# Reading a FliG-binding minibinder, one mutation at a time

A lone tryptophan, the only one in the target, sits on a strand beside a helix rich in leucine and methionine. Together they offer a broad greasy surface, edged by lysines, an arginine and a run of serines. The target is the C-terminal domain-containing protein of the flagellar motor switch protein FliG, from Thiomicrorhabdus. FliG is part of the rotor that turns the bacterial flagellum.

Target sequence: MRVGIKKVQENEWLVHIGPASIKLDHFSVALLNITLQNMLALEDGAEHSSSNSYIELGLRIKELKALDVQKLLHELDNADLVVMMQVAEDNDLNSLIINNSGAILAKQLEMDLQAKRQLDEEQAKDAIRRIVMKMFELEGKGQIEFINENTQYI

The binder is a minibinder of 64 residues. Two helices, joined by a loop, cover the greasy surface, and a second loop leads into a strand that pairs with the target's first strand.

Starting binder sequence: MTDKKAAEILRALIRGELEPQELTPSERKVMISIAKFILSIVKFQEEGGGNLIGIEYWFEVDVN

The predicted pose of the binder on its target:
């Protein structure tokens, strides 16, 4: 089986598997890296969830300085932010976001986190994907910077 | 495994539509090889290959 890859622009790769073409962006590459680790770990009896892989990527907000968190929050849909905070259940993430939100948004987030929600798994993945893609867009433009250079490609 | 099947699996994995444990051991072995190749080329381009747009790299995957 022949597999090809080429970079077609800054945030886009094209993968060929015979006549088939698969488009990758930075999100797809980041998710594929986690998925590779999960496939390798299955021999050890580990069990993995793609939802947890999405959450892991979303938790990278904690790698941003407070000013960069504020820049990101201005670019996001508040509904996506609430969904990610609810599924991640990470107190440090919640504190970081709330502390860098305006008073109205902070109050709304606190109320929404206390509300019981039934979350569709695909809705949660879509919300996290949009957030992570925005982070990568802003980072690529030099508008935000991850504090830890914990880039995992292999 | 066919080229079509491999492409379908890769698309589903990068979209979170398929869990690694749903793959057969044979399918998982092929996807590990494909993923390692893709990620090695992306890493090469980001570290020193620069923005070499339009250059295509090829790898032969064993599907036995």
């Amino acid at each position: 089986m022949r597999v090809g890859i080429k970079k077609v622009q800054e945030n886009e790769w094209l993968v060929h598997i015979g006549p088939a073409s698969i488009k990758l962006d930075h999100f797809s590459v980041a998710l594929l890296n986690i998925t590779l680790q999960n496939m390798l770990a299955l021999e050890d009896g580990a069990e993995h969830s793609s939802s947890n892989s999405y959450i892991e990527l979303g938790l990278r907000i904690k790698e941003l300085k407070a000013l960069d968190v504020q820049k990101l929050l201005h670019e996001l849909d508040n509904a996506d932010l609430v969904v990610m905070m609810q599924v991640a259940e990470d107190n440090d993430l919640n504190s970081l976001i709330i502390n860098n939100s305006g008073a109205i948004l902070a109050k709304q987030l606190e109320m929404d986190l206390q509300a019981k929600r039934q979350l569709d798994e695909e809705q949660a993945k879509d919300a996290i994907r949009r957030i992570v893609m925005k982070m990568f867009e802003l980072e690529g433009k030099g508008q935000i910077e991850f504090i830890n250079e914990n880039t995992q490609y292999i | 495994m066919t080229d079509k099947k491999a492409a379908e699996i890769l698309r589903a994995l990068i979209r979170g539509e398929l869990e690694p444990q749903e793959l057969t051991p044979s399918e998982r072995k092929v996807m590990i090889s494909i993923a390692k190749f893709i990620l090695s080329i992306v890493k090469f381009q980001e570290e020193g290959g620069g923005n070499l747009i339009g250059i295509e790299y090829w790898f032969e995957v064993d599907v036995n």

Structures and outcomes alike are computed, by comparing how a structure prediction model rates each interface; nothing here is measured. Each candidate is compared with the template, meaning the best design so far. Try to answer each question before reading on.

## Candidate 1: A6G + A7Q + I34G + E56Q

Could I trouble you to assess whether A6G + A7Q + I34G + E56Q turns this binder into a better or a worse one? On helix 1, A6 rests against the target's M1 and I17, while A7 only grazes I17, A20 and I22. On helix 2, I34 touches V3. In the later loop, E56 lies along K6 and hydrogen-bonds to H16.

Result: Neither; the prediction is comparable, and the template stays. G6 keeps only slight contact and G34 has none that is steady. In exchange, the Q7 side chain hydrogen-bonds to the backbone of I17, and Q56 does the same to I5. These polar gains may offset the lost nonpolar contact.

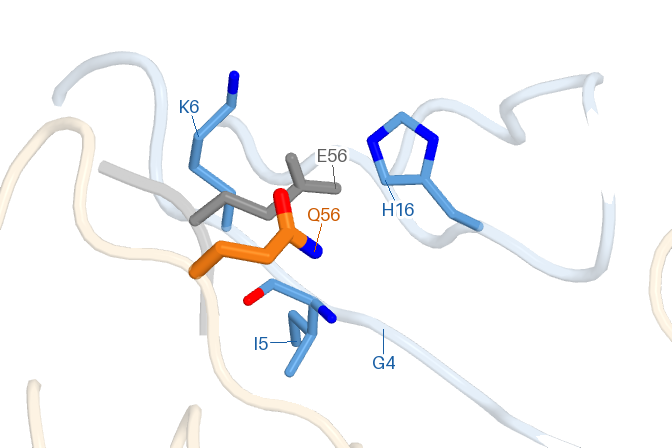
Close-up of E56Q near the target's G4, I5, K6 and H16, with the old side chain gray, the new one orange and the target's residues blue. Only one of the repeated predictions is pictured each time, with dashes for its possible hydrogen bonds; a bond that most other predictions lack is treated as absent in the text.

## Candidate 2: E19H + R28I

Relative to the template, would E19H + R28I be expected to raise or lower binding? E19, in the loop between the helices, lies against the target's S49 and S50 and hydrogen-bonds to S50, at both its side chain and its backbone. R28, on helix 2, rests on M39 and L42.

Result: Neither; predicted binding is most likely unchanged, so the template stays. H19 leaves the two serines and hydrogen-bonds to N52 instead, while I28 keeps both of its partners. The backbone of the binder's G16 loses its hydrogen bonds to S50 and K125. The new polar contact at N52 may make up for some of what is lost.

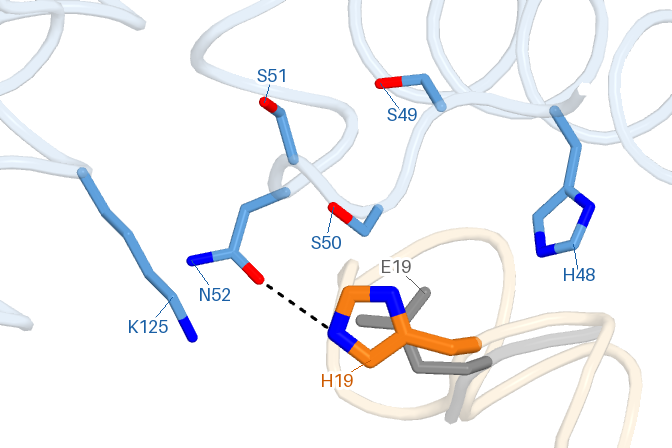
Close-up of E19H near the target's H48, S49, S50, S51, N52 and K125.

## Candidate 3: I14A + F59T

Predict the consequence of I14A + F59T for target engagement. I14, on helix 1, sits among the target's L24, S28 and L32. F59, on the binder's strand, pairs backbone to backbone with V3.

Result: Probably stronger engagement, by a plain margin; both mutations enter the template. A14 only skims its old neighbors, while T59 keeps the backbone pairing. Nearby, D3 gains contact with P19 and L10 with L32. The contacts do not clearly explain the gain, and the two mutations are not separated.

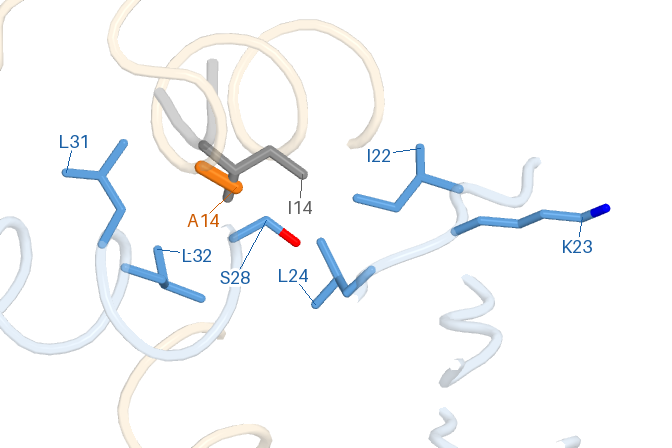
Close-up of I14A near the target's I22, K23, L24, S28, L31 and L32.

## Candidate 4: M1Y + E19R + V42M + E60F

I only have budget for variants predicted to improve binding. Does M1Y + E19R + V42M + E60F qualify? The binder's M1 brushes the target's M1. E19 holds S49 and S50 as before, V42 on helix 2 lies against W13 and V29, and E60 on the strand sits beside R2.

Result: It doesn't; predicted binding goes down, and the template stays. Y1 and R19 make no steady contact. M42 keeps W13 and V29 and adds I5, and F60 still touches R2. Backbone hydrogen bonds from R15 to Y54 and from G16 to S50 disappear. E60F also removes a negative charge beside the positive R2, which may contribute, but four mutations came together.

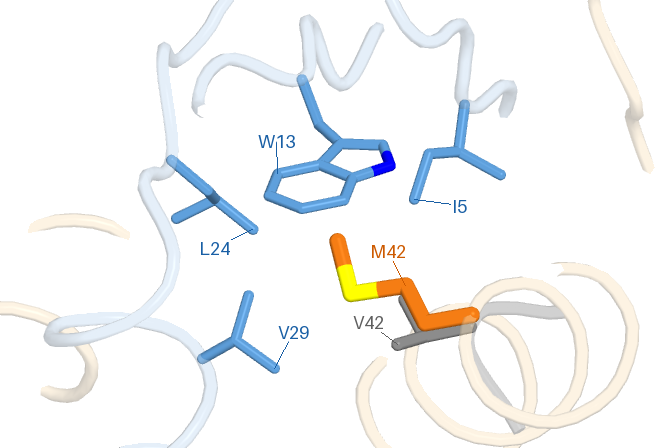
Close-up of V42M near the target's I5, W13, L24 and V29.

## Candidate 5: I32M + V61T

Would you judge the template a better or a worse binder once it carries I32M + V61T? I32, on helix 2, lies over the target's L36, M39 and L40. V61, on the strand, pairs through its backbone with M1 and touches V3.

Result: Neither; the two are predicted to be comparable, and the template stays. M32 keeps all three partners, plausibly because methionine is nonpolar too. T61 loses its steady contacts, though elsewhere A14 gains S28 and P20 gains T35.

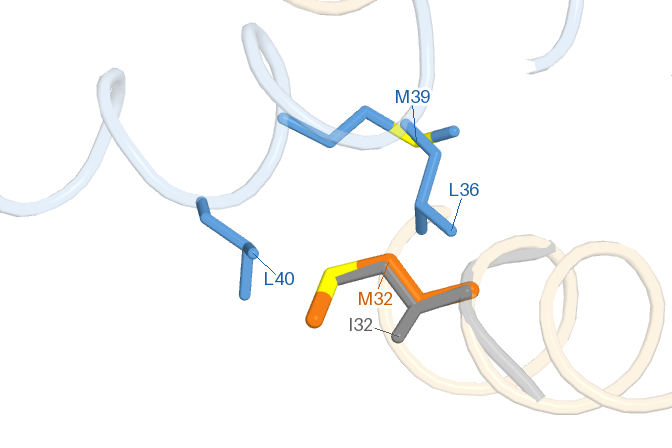
Close-up of I32M near the target's L36, M39 and L40.

## Candidate 6: K4R + A7K + E19S + Y57I

Would K4R + A7K + E19S + Y57I be expected to raise or lower binding relative to the template? K4 and A7, on helix 1, make only light contact, K4 with A20 and A7 with I17, A20 and I22. E19 holds the serines S49 and S50. Y57, in the loop before the strand, pairs with I5 through its backbone.

Result: Neither; binding is predicted to stay about where it was, and so does the template. R4 and S19 have no steady partner, but K7 now lies against A20, S21 and I22. I57 keeps the pairing with I5, as a backbone contact can survive a change of side chain. The new contacts of K7 may offset the loss at position 19, though this set cannot show it.

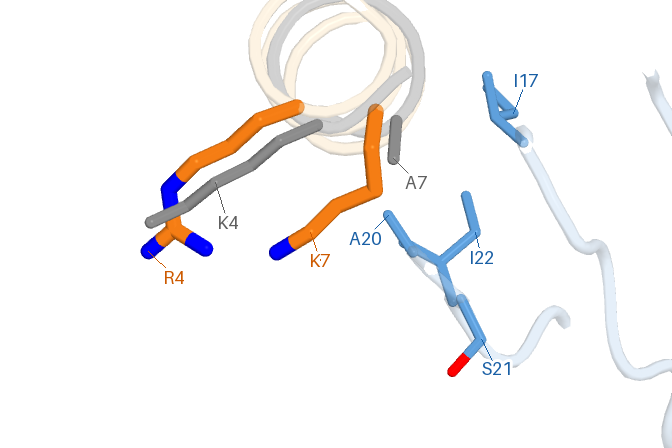
Close-up of A7K and K4R near the target's I17, A20, S21 and I22.

## Candidate 7: D3Q + L13F + E19D + M31L

Predict what D3Q + L13F + E19D + M31L does to target engagement. D3, early in helix 1, touches the target's I17, G18 and P19. L13, further along, meets T35 and M39. E19 bonds to S50 and lies against S49, and M31 on helix 2 rests on M39.

Result: Probably weaker engagement, so the template stays. Q3 swaps G18 and P19 for M1, F13 adds L32, and L31 keeps M39. D19 has only faint contact with H48 and S50, and the backbone bonds from R15 to Y54 and G16 to S50 are gone. Aspartate keeps the charge of glutamate but is shorter, which may explain the weaker hold on the serines. The overall drop still belongs to the whole set.

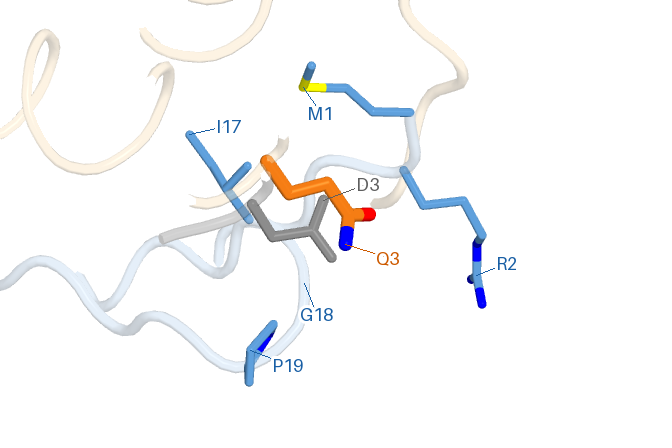
Close-up of D3Q near the target's M1, R2, I17, G18 and P19.

## Candidate 8: I41V

The budget covers only variants predicted to bind better. Does I41V qualify? I41, on helix 2, touches the target's I5.

Result: It doesn't; predicted binding is flat, and the template stays. V41 still meets I5. Valine is slightly smaller but equally nonpolar, which probably suits this neighbor about as well.

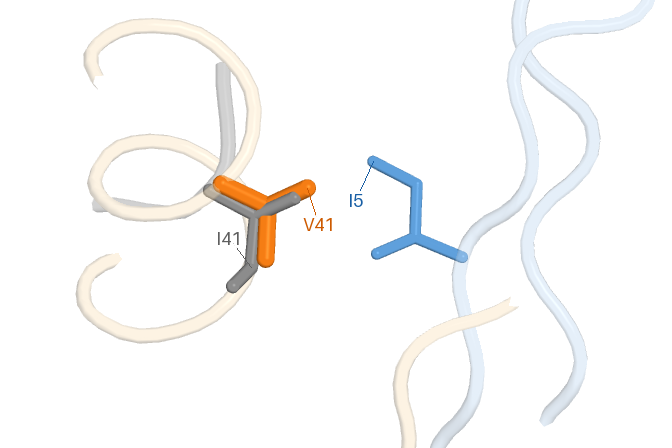
Close-up of I41V near the target's I5.

## Candidate 9: K36E + G48E

Does K36E + G48E make the template a better binder or a worse one? K36, on helix 2, lies along the target's L36. G48, at the far end of that helix, has no steady target contact.

Result: Neither; the prediction is comparable, and the template stays. E36 still lies along L36, and E48 finds no steady partner. Because leucine is uncharged, reversing the charge beside it may matter little.

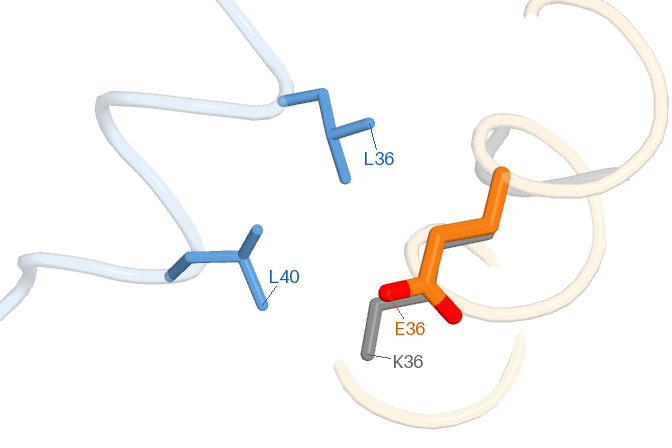
Close-up of K36E near the target's L36 and L40.

## Candidate 10: A7T

Should A7T be expected to raise or lower binding relative to the template? A7, on helix 1, lightly touches the target's I17, A20 and I22.

Result: Neither; it would most likely leave predicted binding unchanged, and the template stays. T7 settles against A20, while L39 on helix 2 loses its contact with V29. Threonine adds only a little bulk to alanine, so a small effect is plausible.

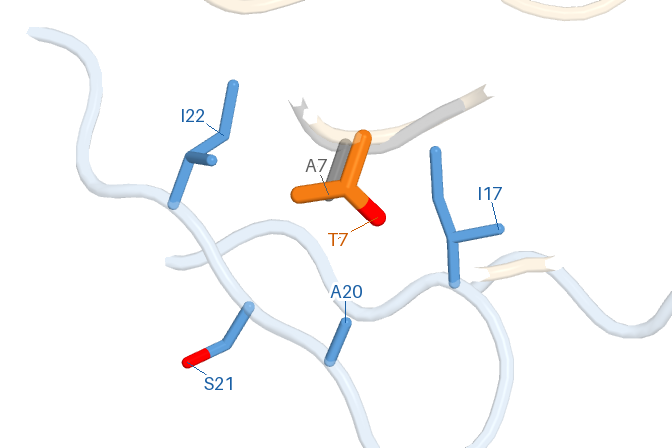
Close-up of A7T near the target's I17, A20, S21 and I22.

## Candidate 11: I34L

What consequence would you predict from I34L for target engagement? I34, on helix 2, touches the target's V3.

Result: Probably no change in engagement; the template stays. L34 keeps V3. Nearby, V30 gains the target's M1 and I38 loses L32. Isoleucine and leucine are the same size and both nonpolar, so an even exchange is unsurprising.

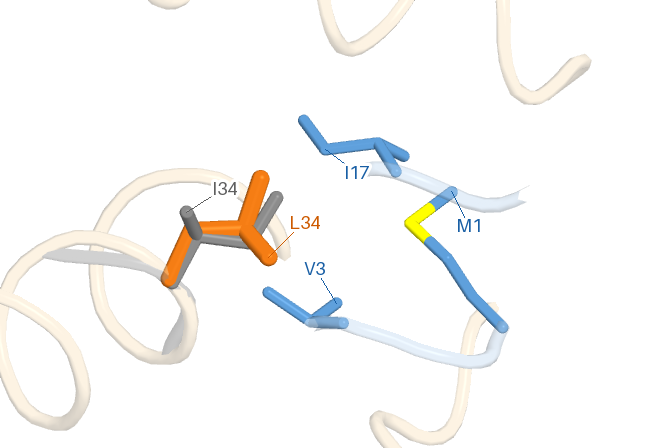
Close-up of I34L near the target's M1, V3 and I17.

## Candidate 12: Q45Y

Funds are reserved for variants with better predicted binding. Does Q45Y qualify? Q45, late in helix 2, lies against the target's K7 and hydrogen-bonds to W13.

Result: It doesn't; binding is predicted to be flat, and the template stays. Y45 loses the hydrogen bond but lies against both K7 and W13, and I41 gains contact with W13 as well. Contact between two aromatic side chains may compensate for the lost bond.

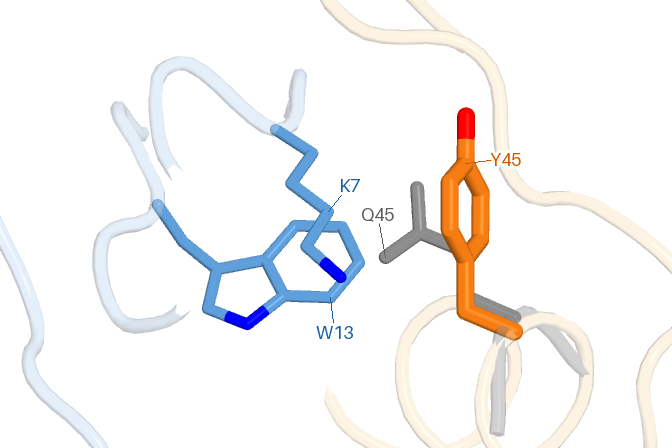
Close-up of Q45Y near the target's K7 and W13.

## Candidate 13: A14V + E19D + G48E + T59V

Would A14V + E19D + G48E + T59V leave the template a better or a worse binder? A14 skims the target's L24, S28, L31 and L32. E19 bonds to S50 and lies against S49, G48 has no steady partner, and T59 pairs with V3 through its backbone.

Result: A worse binder, by prediction; the template stays. V14 makes firmer contact with L24 and L32, and V59 keeps its pairing, but D19 holds only S49 and loses both hydrogen bonds to S50. L10 gives up I22 and L32 for I17. Aspartate's shorter reach may again play a part, though the mutations are not separated.

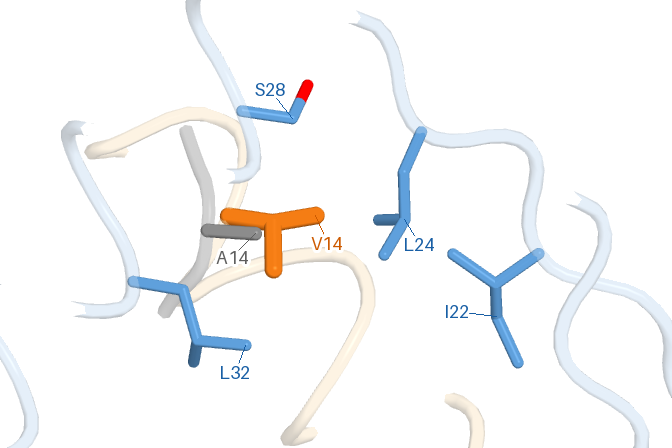
Close-up of A14V near the target's I22, L24, S28 and L32.

## Candidate 14: M31Q

Relative to the template, is M31Q likely to raise or lower binding? M31, on helix 2, rests on the target's M39.

Result: Raise it, most likely, and plainly so in the prediction; Q31 joins the template. It still rests on M39. V30 gains the target's M1 while I38 loses L32. The contacts barely change, so they do not account for the gain, but as a lone mutation M31Q can be credited with it.

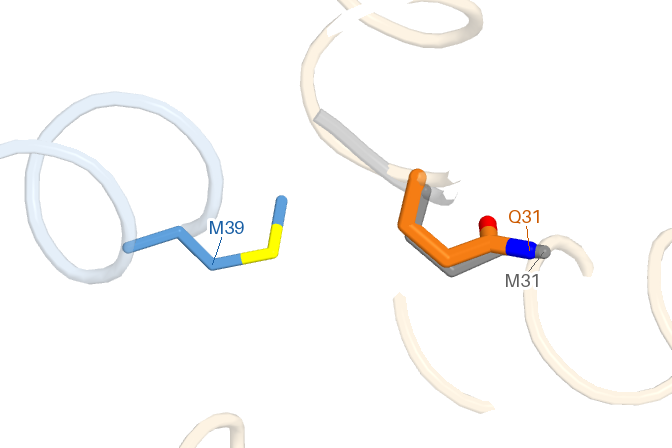
Close-up of M31Q near the target's M39.

## Candidate 15: E19L

Predict how E19L alone affects target engagement. E19, in the loop between the helices, lies against the target's S49 and S50 and bonds to both the side chain and the backbone of S50.

Result: Probably much weaker engagement; the template stays. L19 has no steady contact, and the backbone of G16 loses its bonds to S50 and K125. Leucine's nonpolar side chain cannot form hydrogen bonds, which likely makes it a poor match for the polar serines.

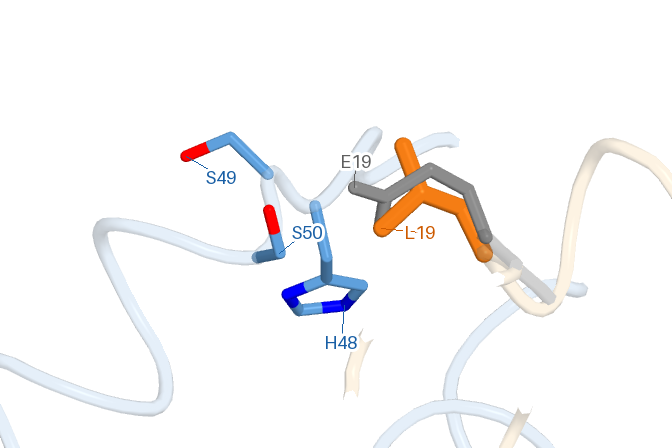
Close-up of E19L near the target's H48, S49 and S50.

## Candidate 16: R15S

Only variants predicted to gain binding can be funded. Does R15S qualify? R15, near the end of helix 1, hydrogen-bonds to the target's Y54 through its backbone.

Result: It doesn't; predicted binding is flat, and the template stays. S15 makes the same backbone bond. Since the side chain takes no part in that contact, replacing it probably costs little.

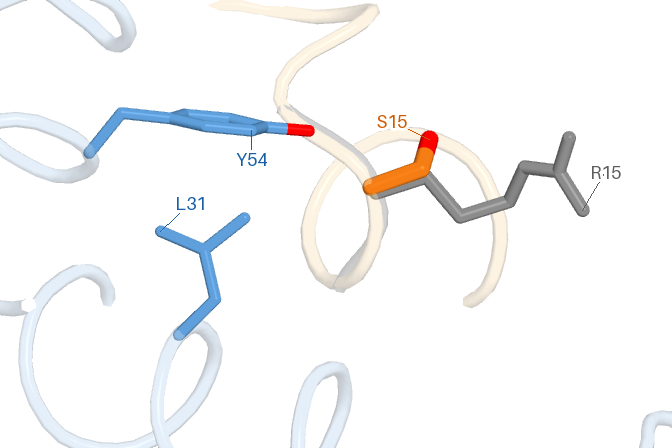
Close-up of R15S near the target's L31 and Y54.

## Candidate 17: E19N + L39W + W58H + V63F

Is the template turned into a better or a worse binder by E19N + L39W + W58H + V63F? E19 holds S49 and S50. L39, on helix 2, sits among the target's L32, N33 and L36. W58, just before the strand, spreads over G4, I5, K6, L14, V15 and H16. V63, on the strand, pairs with M1 and touches V3.

Result: A far worse binder, by prediction; the template stays. The modelled complex no longer settles into a trustworthy arrangement, so there are no new contacts to interpret. Histidine is smaller and more polar than tryptophan and may cover the W58 patch poorly, but nothing here isolates one mutation from the others.

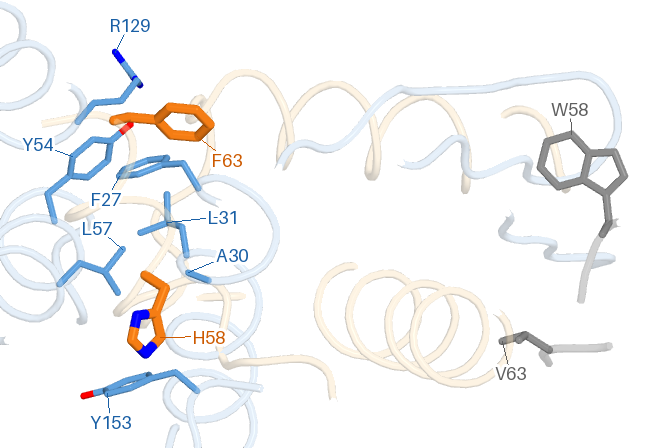
Close-up of W58H and V63F, with the variant laid onto the earlier design's pose, near the target's F27, A30, L31, Y54, L57, R129 and Y153.

## Candidate 18: A6R + R11H + R15S + L52Y

Would you expect A6R + R11H + R15S + L52Y to raise or lower binding relative to the template? On helix 1, A6 touches the target's M1 and I17, R11 lies against I22, and R15 bonds to Y54 through its backbone. L52, in the later loop, grazes K7.

Result: Raise it, most likely, by a plain margin; all four mutations join the template. Each new residue keeps its predecessor's partners. L13 gains a backbone hydrogen bond to T35, and I34 gains the target's M1. R15S alone made no predicted difference, so the gain may come from the other three or from the combination; the contacts do not settle which.

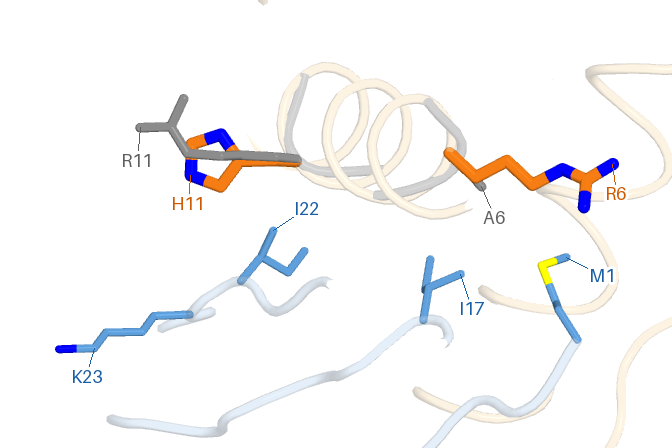
Close-up of A6R and R11H near the target's M1, I17, I22 and K23.

## The best design

The last template is the overall best, and it is predicted to bind far better than the starting design. It carries A6R, R11H, I14A, R15S, M31Q, L52Y and F59T.

Final binder sequence: MTDKKRAEILHALASGELEPQELTPSERKVQISIAKFILSIVKFQEEGGGNYIGIEYWTEVDVN

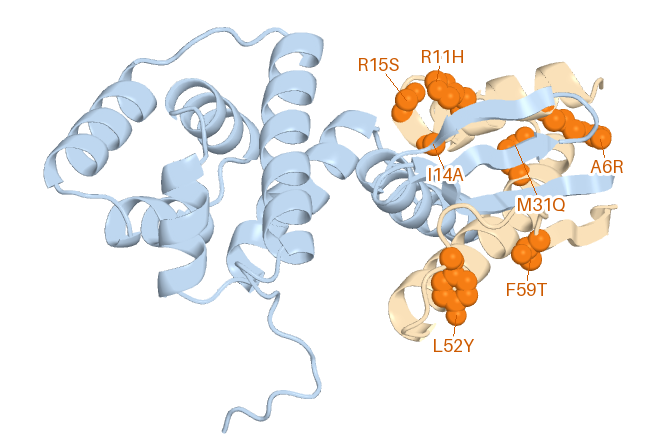
The whole final complex, with the target pale blue, the binder pale orange and the side chains that differ from the start shown as orange spheres.

## What this target wants from a binder

The predictions favor a nonpolar face on helix 2. I32, A35, I38, L39, I41 and V42 cover the target's leucine-rich helix, W13 and the nearby strands. Swaps that stay nonpolar look tolerable at 32, 34 and 41. Position 31, beside M39, is different: glutamine is favored over methionine there.

At position 19, the predictions favor glutamate, which is suited to the serines S49 and S50. Leucine is the clearest thing to avoid, since it was tested alone. Aspartate, arginine and asparagine appear only in sets that fare worse, while histidine and serine appear in sets that hold level, so the case against those five is less certain.

On helix 1, alanine at 14 arrived with a gain and valine there with a loss, both in company, so a small residue is a tentative preference. Position 7 accepts polar or charged side chains without clear benefit, and position 15 needs only its backbone.

The strand needs its backbone pairing with the target's first strand. Side chains at 57 and 59 can vary while that pairing persists. Keeping E60 near R2 makes sense on charge, though its loss was never tested alone. W58, L39 and V63 are best left in place, with the caution that they were changed only together.